The target is a DUF1244 domain-containing protein from Erythrobacteraceae.

Target sequence: MTTNAPDALDQLDDAVAAEAFRRLVRHLRHRHDAQNIELMGLAGFCRNCLADWIRDAGFEGDKLAARELIHGMPMDEWKSTRQAPATEEQLARMEASIAKNRVE

Starting nanobody, numbered sequentially along the chain: QVQLQESGGGLVQAGGSLRLSCAASGYTVDDDLNAWYRQAPGKEREFVAAILEDGSTTYADSVKGRFTISRDNAKNTVYLQMNSLKPEDTAVYYCAAFISRRPSFEAYWGQGTQVTVSS

Here is the predicted structure of the unmutated complex.
């Protein structure tokens, strides 16, 4: 029997979704040239949001543990070896992008 | 929950100095991005300075060398030291925080503090 689904994404097998998520996280670690500030400017989220989302989904670690899981290293190491200072243009784009996160 | 309260504004003569403070609650200032913006009458709000969670700083060209953003993690407070003030620095100064929250990042703003620089 066919059934109506409100969003086909809700029917995606959990194991398939989990593998795709892990691939996304590892890809974002590889592409560390894409700074968190740039991701925020493009799409209103960054690696730190993924850390929040796994906590929302049931990860039992604290905020720092979740950020380290997503970044794949201690946050002190990420900040010192991967993160670059933000430019004024990146900050402006981030501000404008984050304003669009509100769901009307 | 998140609250930002600016203080330290006032009237100062050109060439003078002021230090603005932004007392933060509901988040930890070294976990997220904090910034100062300003708005002069009849103008759009403009970026002044930012401090990222790693301690790195960014300044608008118009304030480089004169303004310094800093933070005191123990007091959960962000500062803007403004030196060599000019009449064109006259504005309401706003503290801002861009915080990772559910479901995504959100921006929070203080109510602003007036800085007036007389010639």
């Amino acid at each position: 029997m066919t059934t109506n689904a409100p969003d086909a994404l809700d029917q995606l097998d959990d194991a398939v979704a989990a593998e795709a998520f892990r691939r996304l996280v590892r890809h974002l670690r590889h592409r560390h040239d894409a700074q968190n500030i740039e991701l925020m400017g493009l799409a209103g989220f960054c690696r730190n949001c993924l850390a929040d989302w796994i906590r929302d989904a049931g990860f039992e670690g604290d905020k720092l543990a979740a950020r380290e899981l997503i970044h794949g290293m201690p946050m002190d190491e990420w900040k010192s070896t991967r993160q670059a200072p933000a430019t004024e243009e990146q900050l402006a784009r981030m501000e404008a992008s984050i304003a669009k996160n509100r769901v009307e | 929950q998140v609250q930002l309260q600016e203080s330290g504004g006032g009237l100062v003569q050109a060439g003078g100095s002021l230090r603005l403070s932004c007392a933060a609650s509901g988040y930890t200032v070294d976990d997220d991005l904090n910034a100062w913006y300003r708005q002069a009458p009849g103008k759009e709000r403009e970026f002044v300075a930012a401090i990222l969670e790693d301690g790195s700083t960014t300044y608008a060209d118009s304030v480089k060398g004169r303004f310094t953003i800093s933070r005191d993690n123990a007091k959960n407070t962000v500062y803007l030291q403004m030196n060599s003030l000019k009449p064109e620095d006259t504005a309401v100064y706003y503290c801002a925080a861009f915080i990772s929250r559910r479901p995504s990042f959100e921006a929070y703003w203080g109510q602003g503090t007036q800085v007036t620089v007389s010639s």

All structures and changes in binding described here are computed predictions, not measurements.

Q: What happens when the binder's CDR2 loop takes the substitution S56T?

A: Predicted binding is weaker. S56 rests against target P85, and although threonine adds only a methyl group, the variant cannot be placed reliably on the target, leaving the cause unclear. The starting design remains the current lead.

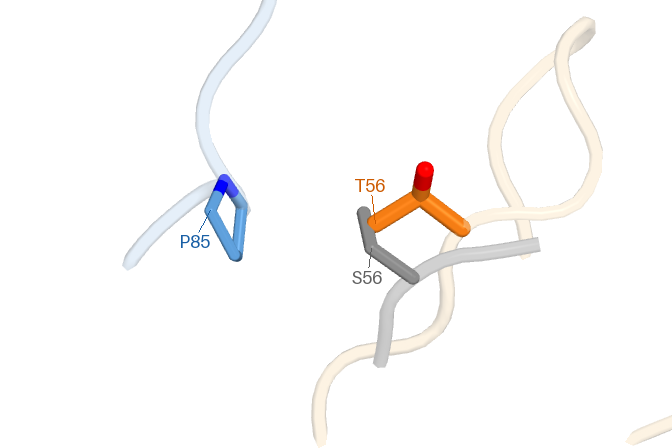
S56T beside target P85, with the old side chain gray, the new one orange and target residues blue. These views use one predicted model apiece and draw its polar contacts as dashes; the description keeps to bonds found in a majority of the models.

Q: How about D54T in CDR2 together with F98K in CDR3?

A: Predicted binding is greatly reduced. In the current lead, D54 lies against target K79 and Q83, while F98 covers M94, E95 and I98 on a target helix. The variant has no dependable modelled complex. A charge probably suits that largely nonpolar patch poorly, though either substitution could contribute.

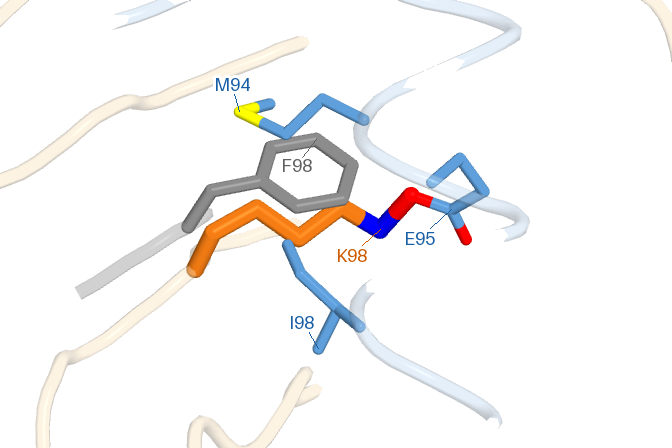
F98K with target M94, E95 and I98.

Q: And F98M on its own?

A: This also weakens predicted binding, and the binder's placement is again uncertain. Methionine is hydrophobic but flexible, so the target helix may prefer the broad, rigid face of phenylalanine.

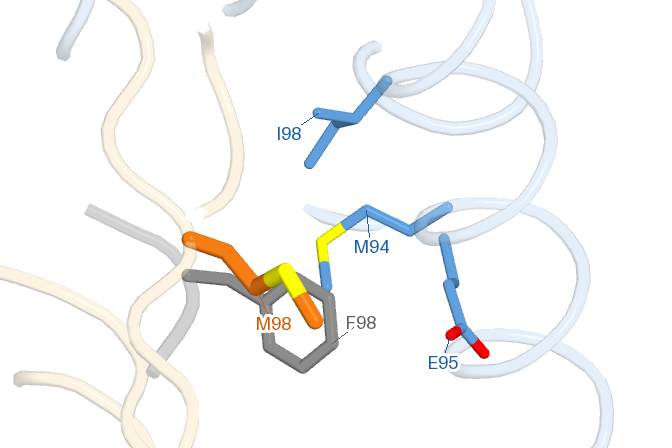
F98M with target M94, E95 and I98.

Q: What does E106Q do in CDR3?

A: Predicted binding is improved, and this variant becomes the current lead. Both glutamate and glutamine only graze target I98. Elsewhere, binder S100 gains contact with target N48, and binder T58 loses its packing against target A86. Removing the negative charge may help, but the contacts offer no clear explanation.

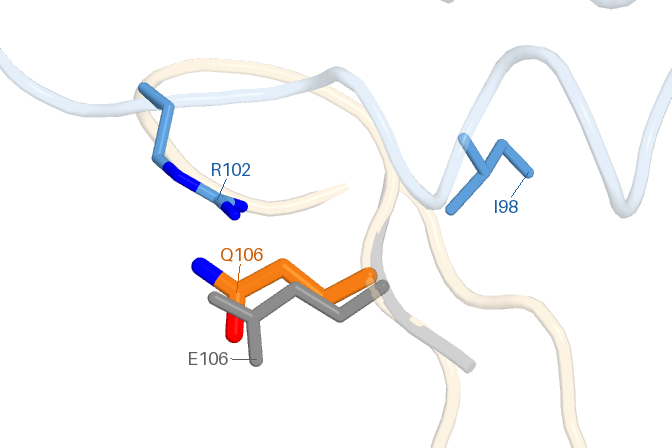
E106Q near target I98 and R102.

Q: What follows from S100P in the same loop?

A: Predicted binding is stronger, so P100 is carried forward. Serine touches target N48 and C49 and hydrogen-bonds to D52; proline gives up that bond and sits against N48 and D52. Binder D31 also gains a salt bridge to target K63. Proline's ring may hold the loop in a useful shape.

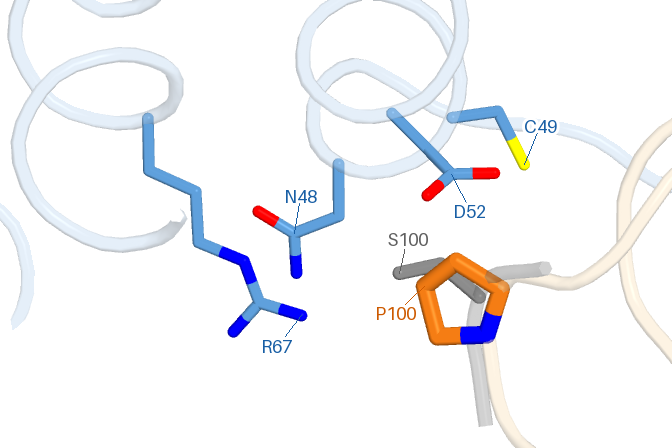
S100P among target N48, C49, D52 and R67.

Q: Suppose L33F in CDR1 is combined with P100I?

A: The pair makes predicted binding much weaker. L33 contacts target L91 and M94, whereas the larger phenylalanine meets I37 and M40 instead. I100 keeps proline's partners and adds target C49, while binder S104 loses its hydrogen bond to target N101. Rearranged packing or a looser loop could be responsible.

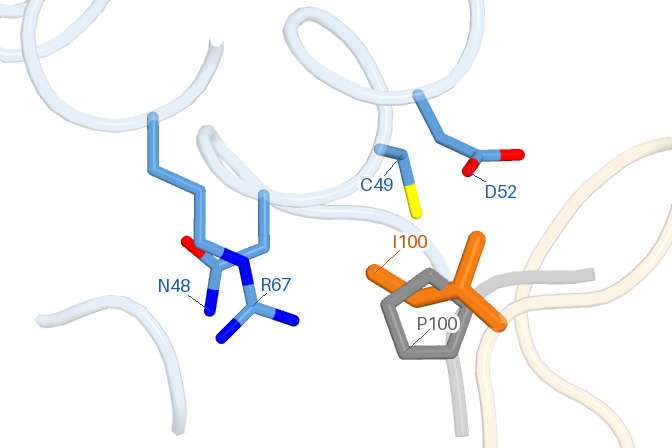
P100I among target N48, C49, D52 and R67.

Q: How does F105I in CDR3 fare?

A: It improves predicted binding and joins the current lead. Isoleucine retains contact with target M40, F45, C49 and I98 and the backbone hydrogen bond to N101, losing only C46. This hydrophobic pocket seems to fit a compact, branched side chain better than a ring.

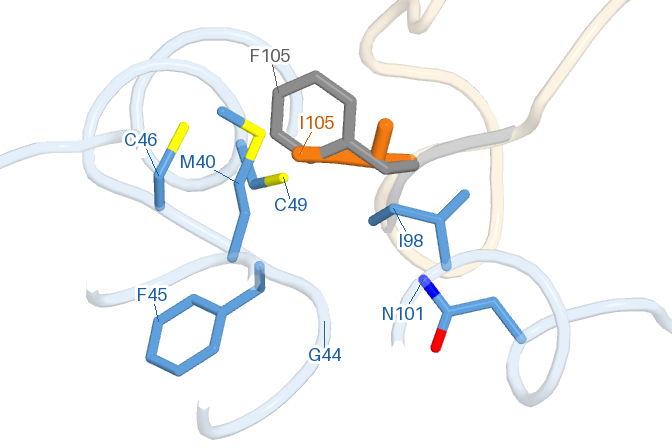
F105I with target residues including M40, F45, C46, C49 and I98.

Q: What about I105H with its neighbor Q106F?

A: Predicted binding is sharply reduced. Histidine stays in the pocket but loses target F45. F106 leans on target N101 and R102, but cannot make the hydrogen bond that Q106 now offers to the backbone of N101. A polar ring in a greasy pocket and the missing bond are both plausible costs.

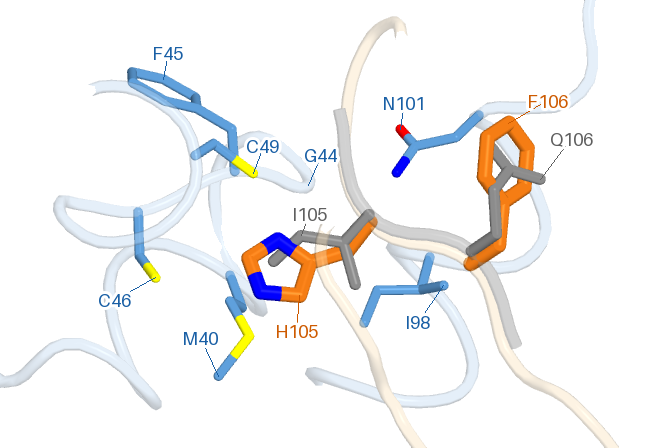
I105H and Q106F with target residues including M40, F45, I98 and N101.

Q: Where do S56V and I105S leave the design?

A: Predicted binding is far weaker, and no trustworthy arrangement of the complex emerges. Small, polar serine would probably leave the pocket around target M40 and I98 underfilled, although valine beside target P85 may share the blame.

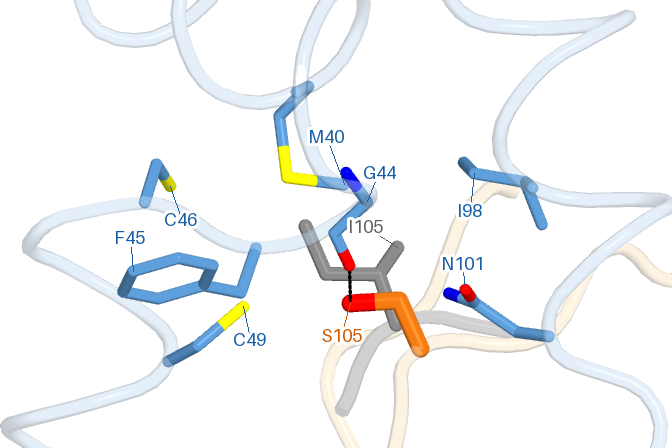
I105S with target residues including M40, F45, C49 and I98.

Q: What is the effect of D31G in CDR1?

A: It reduces predicted binding. Glycine preserves the backbone hydrogen bond to target R67 but has no carboxylate to pair with target K63. Binder D30 and D32 pick up interactions with that lysine, apparently without making up for the lost salt bridge or the added flexibility.

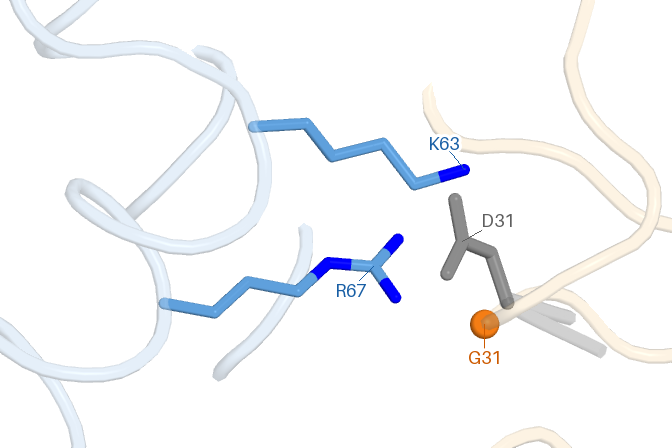
D31G beside target K63 and R67.

Q: How does Q106Y compare with the current lead?

A: Its predicted binding is weaker. Tyrosine trades glutamine's hydrogen bond to the target N101 backbone for packing against target N101 and R102. Nearby binder residues gain contacts too, which suggests that a well-placed amide matters more here than extra contact surface.

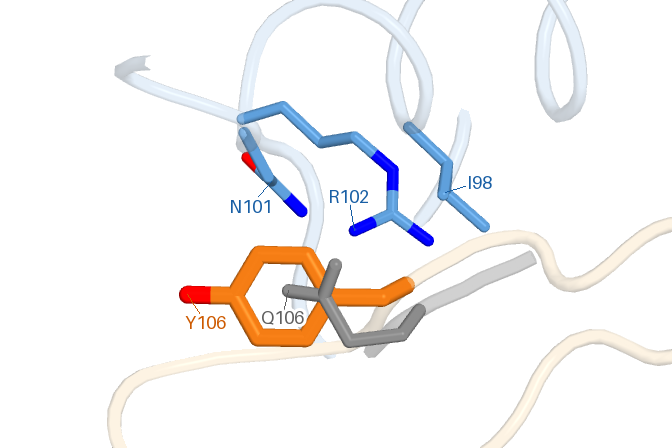
Q106Y near target I98, N101 and R102.

Q: What if CDR2 carries both D54S and S56I?

A: Predicted binding is essentially unchanged, and neither is kept. S54 still touches target K79 and replaces packing against Q83 with hydrogen bonds, while I56 meets target P85 as serine does. The substitutions may each be neutral, or may cancel out.

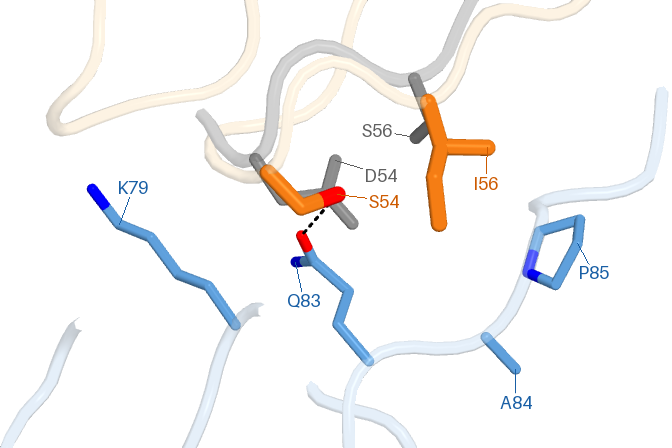
D54S and S56I along target K79, Q83, A84 and P85.

Q: What comes of pairing E53D in CDR2 with P103Y in CDR3?

A: Predicted binding is stronger, and both enter the current lead. D53 preserves glutamate's contact with target K79 and hydrogen bond to Q83. Y103 keeps the backbone bond to target W53 and exchanges contact with V103 for packing and a backbone bond with target E104. Binder D32 and D54 also gain polar interactions, so the benefit cannot be assigned to one site.

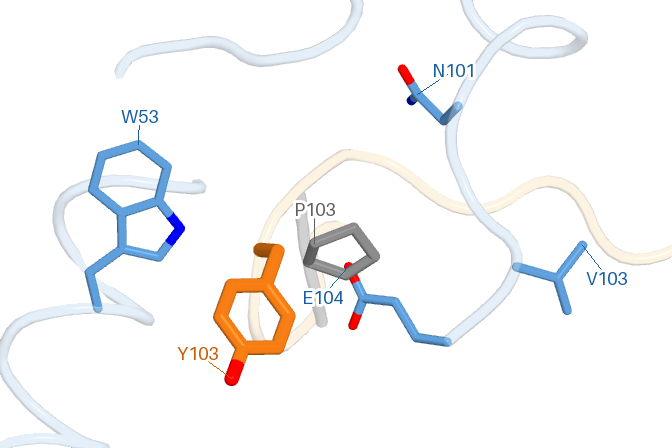
P103Y with target W53, N101, V103 and E104.

Q: And D54W alongside Y103I?

A: Here predicted binding is reduced. Tryptophan still lies against target K79 and Q83 but loses the hydrogen bond to Q83, and neighboring binder D53 loses both partners. I103 keeps tyrosine's contacts, hinting that bulk in CDR2 is the problem, though the pair does not isolate it.

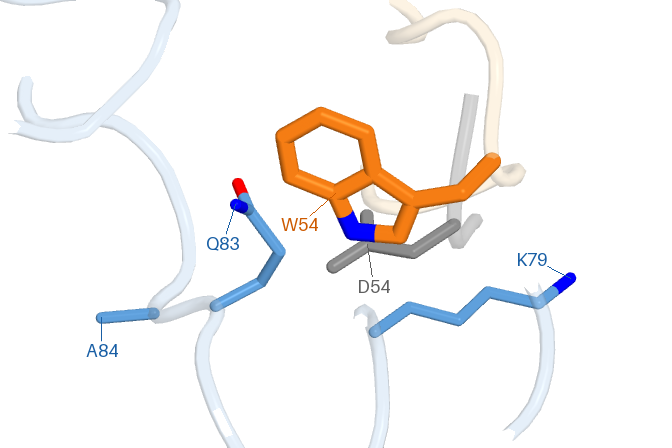
D54W beside target K79, Q83 and A84.

Q: How do Y103F and Q106L behave together?

A: They weaken predicted binding. Both new side chains touch target E104, but F103 loses the backbone bond to target W53, and leucine cannot reproduce glutamine's hydrogen bonds, now made to the backbone of target R102 and E104. Binder S104 also loses its bonds to E104. The target's tail appears to favor polar partners.

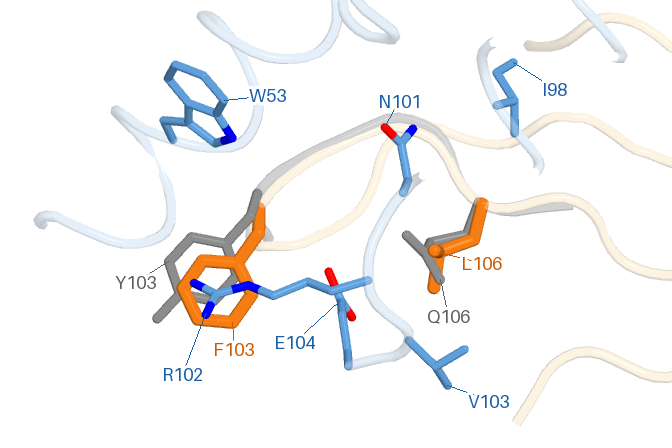
Y103F and Q106L with target residues including W53, R102 and E104.

Q: What does R101S change in CDR3?

A: Predicted binding stays about the same, so R101 remains. Arginine only brushes target D52, W53 and E104. Serine forms a hydrogen bond to E104, which may merely offset the loss of a positive charge near acidic residues.

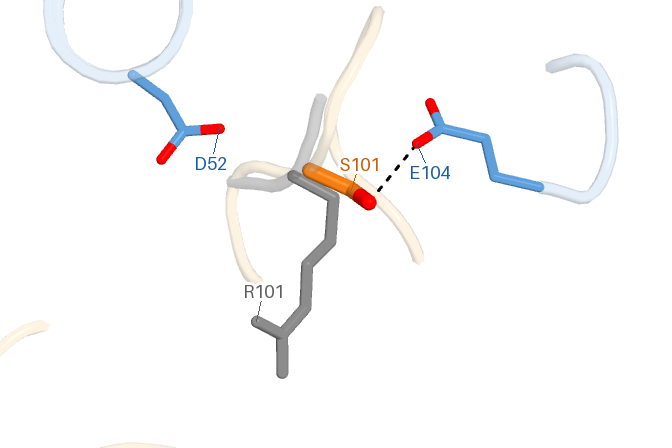
R101S near target D52 and E104.

Q: What happens with L52Q in CDR2 and S104G in CDR3?

A: Predicted binding is improved, and both are kept. Glutamine retains leucine's contact with target A86 and adds a hydrogen bond to the backbone of target A84. Glycine gives up serine's bonds to target N101 and E104 and makes only glancing contacts, while binder Y37 and R101 gain hydrogen bonds to target E95 and W53, respectively. The new amide, a resettled CDR3 or both could account for the gain.

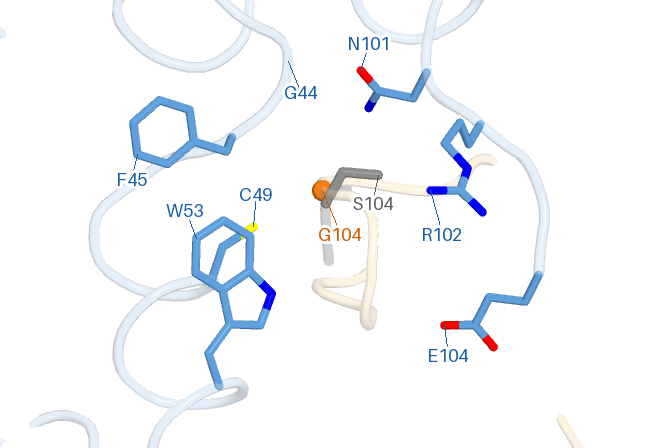
S104G with target residues including G44, F45, W53, N101 and E104.

That variant is the best overall, with far stronger predicted binding than the start and a confidently modelled interface. It carries L52Q, E53D, S100P, P103Y, S104G, F105I and E106Q.

Final sequence: QVQLQESGGGLVQAGGSLRLSCAASGYTVDDDLNAWYRQAPGKEREFVAAIQDDGSTTYADSVKGRFTISRDNAKNTVYLQMNSLKPEDTAVYYCAAFIPRRYGIQAYWGQGTQVTVSS

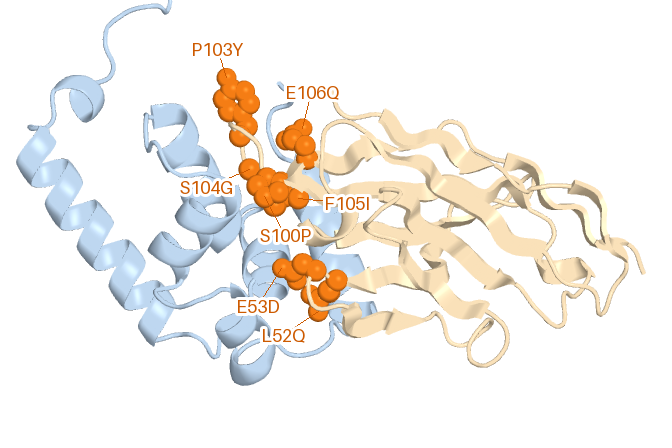
The final complex, with the target pale blue, the binder pale orange and side chains that differ from the start as orange spheres.

For this target, the predictions favor hydrophobic anchors surrounded by polar contacts. The binder's anchors are I105 in the pocket lined by target M40, C49 and I98, aromatic F98 against target M94 and I98, and P100 beside target N48. Binder L33, F47 and A50 gather around target L91, while framework Y37 and R45 engage target E95.

Around these, the models prefer an acidic D31 facing target K63 and a neutral amide at binder position 106 to bond with the backbone of the target's tail. Polar Q52, D53 and D54 suit the target stretch from K79 to A86, though Q52 is supported only together with G104, and D53 only with Y103. The predictions argue against replacing the binder's F98 or D31, or placing threonine at 56 or tyrosine at 106. Less directly, the paired variants discourage polar residues at 105, nonpolar ones at 106 and bulky rings at 33 or 54.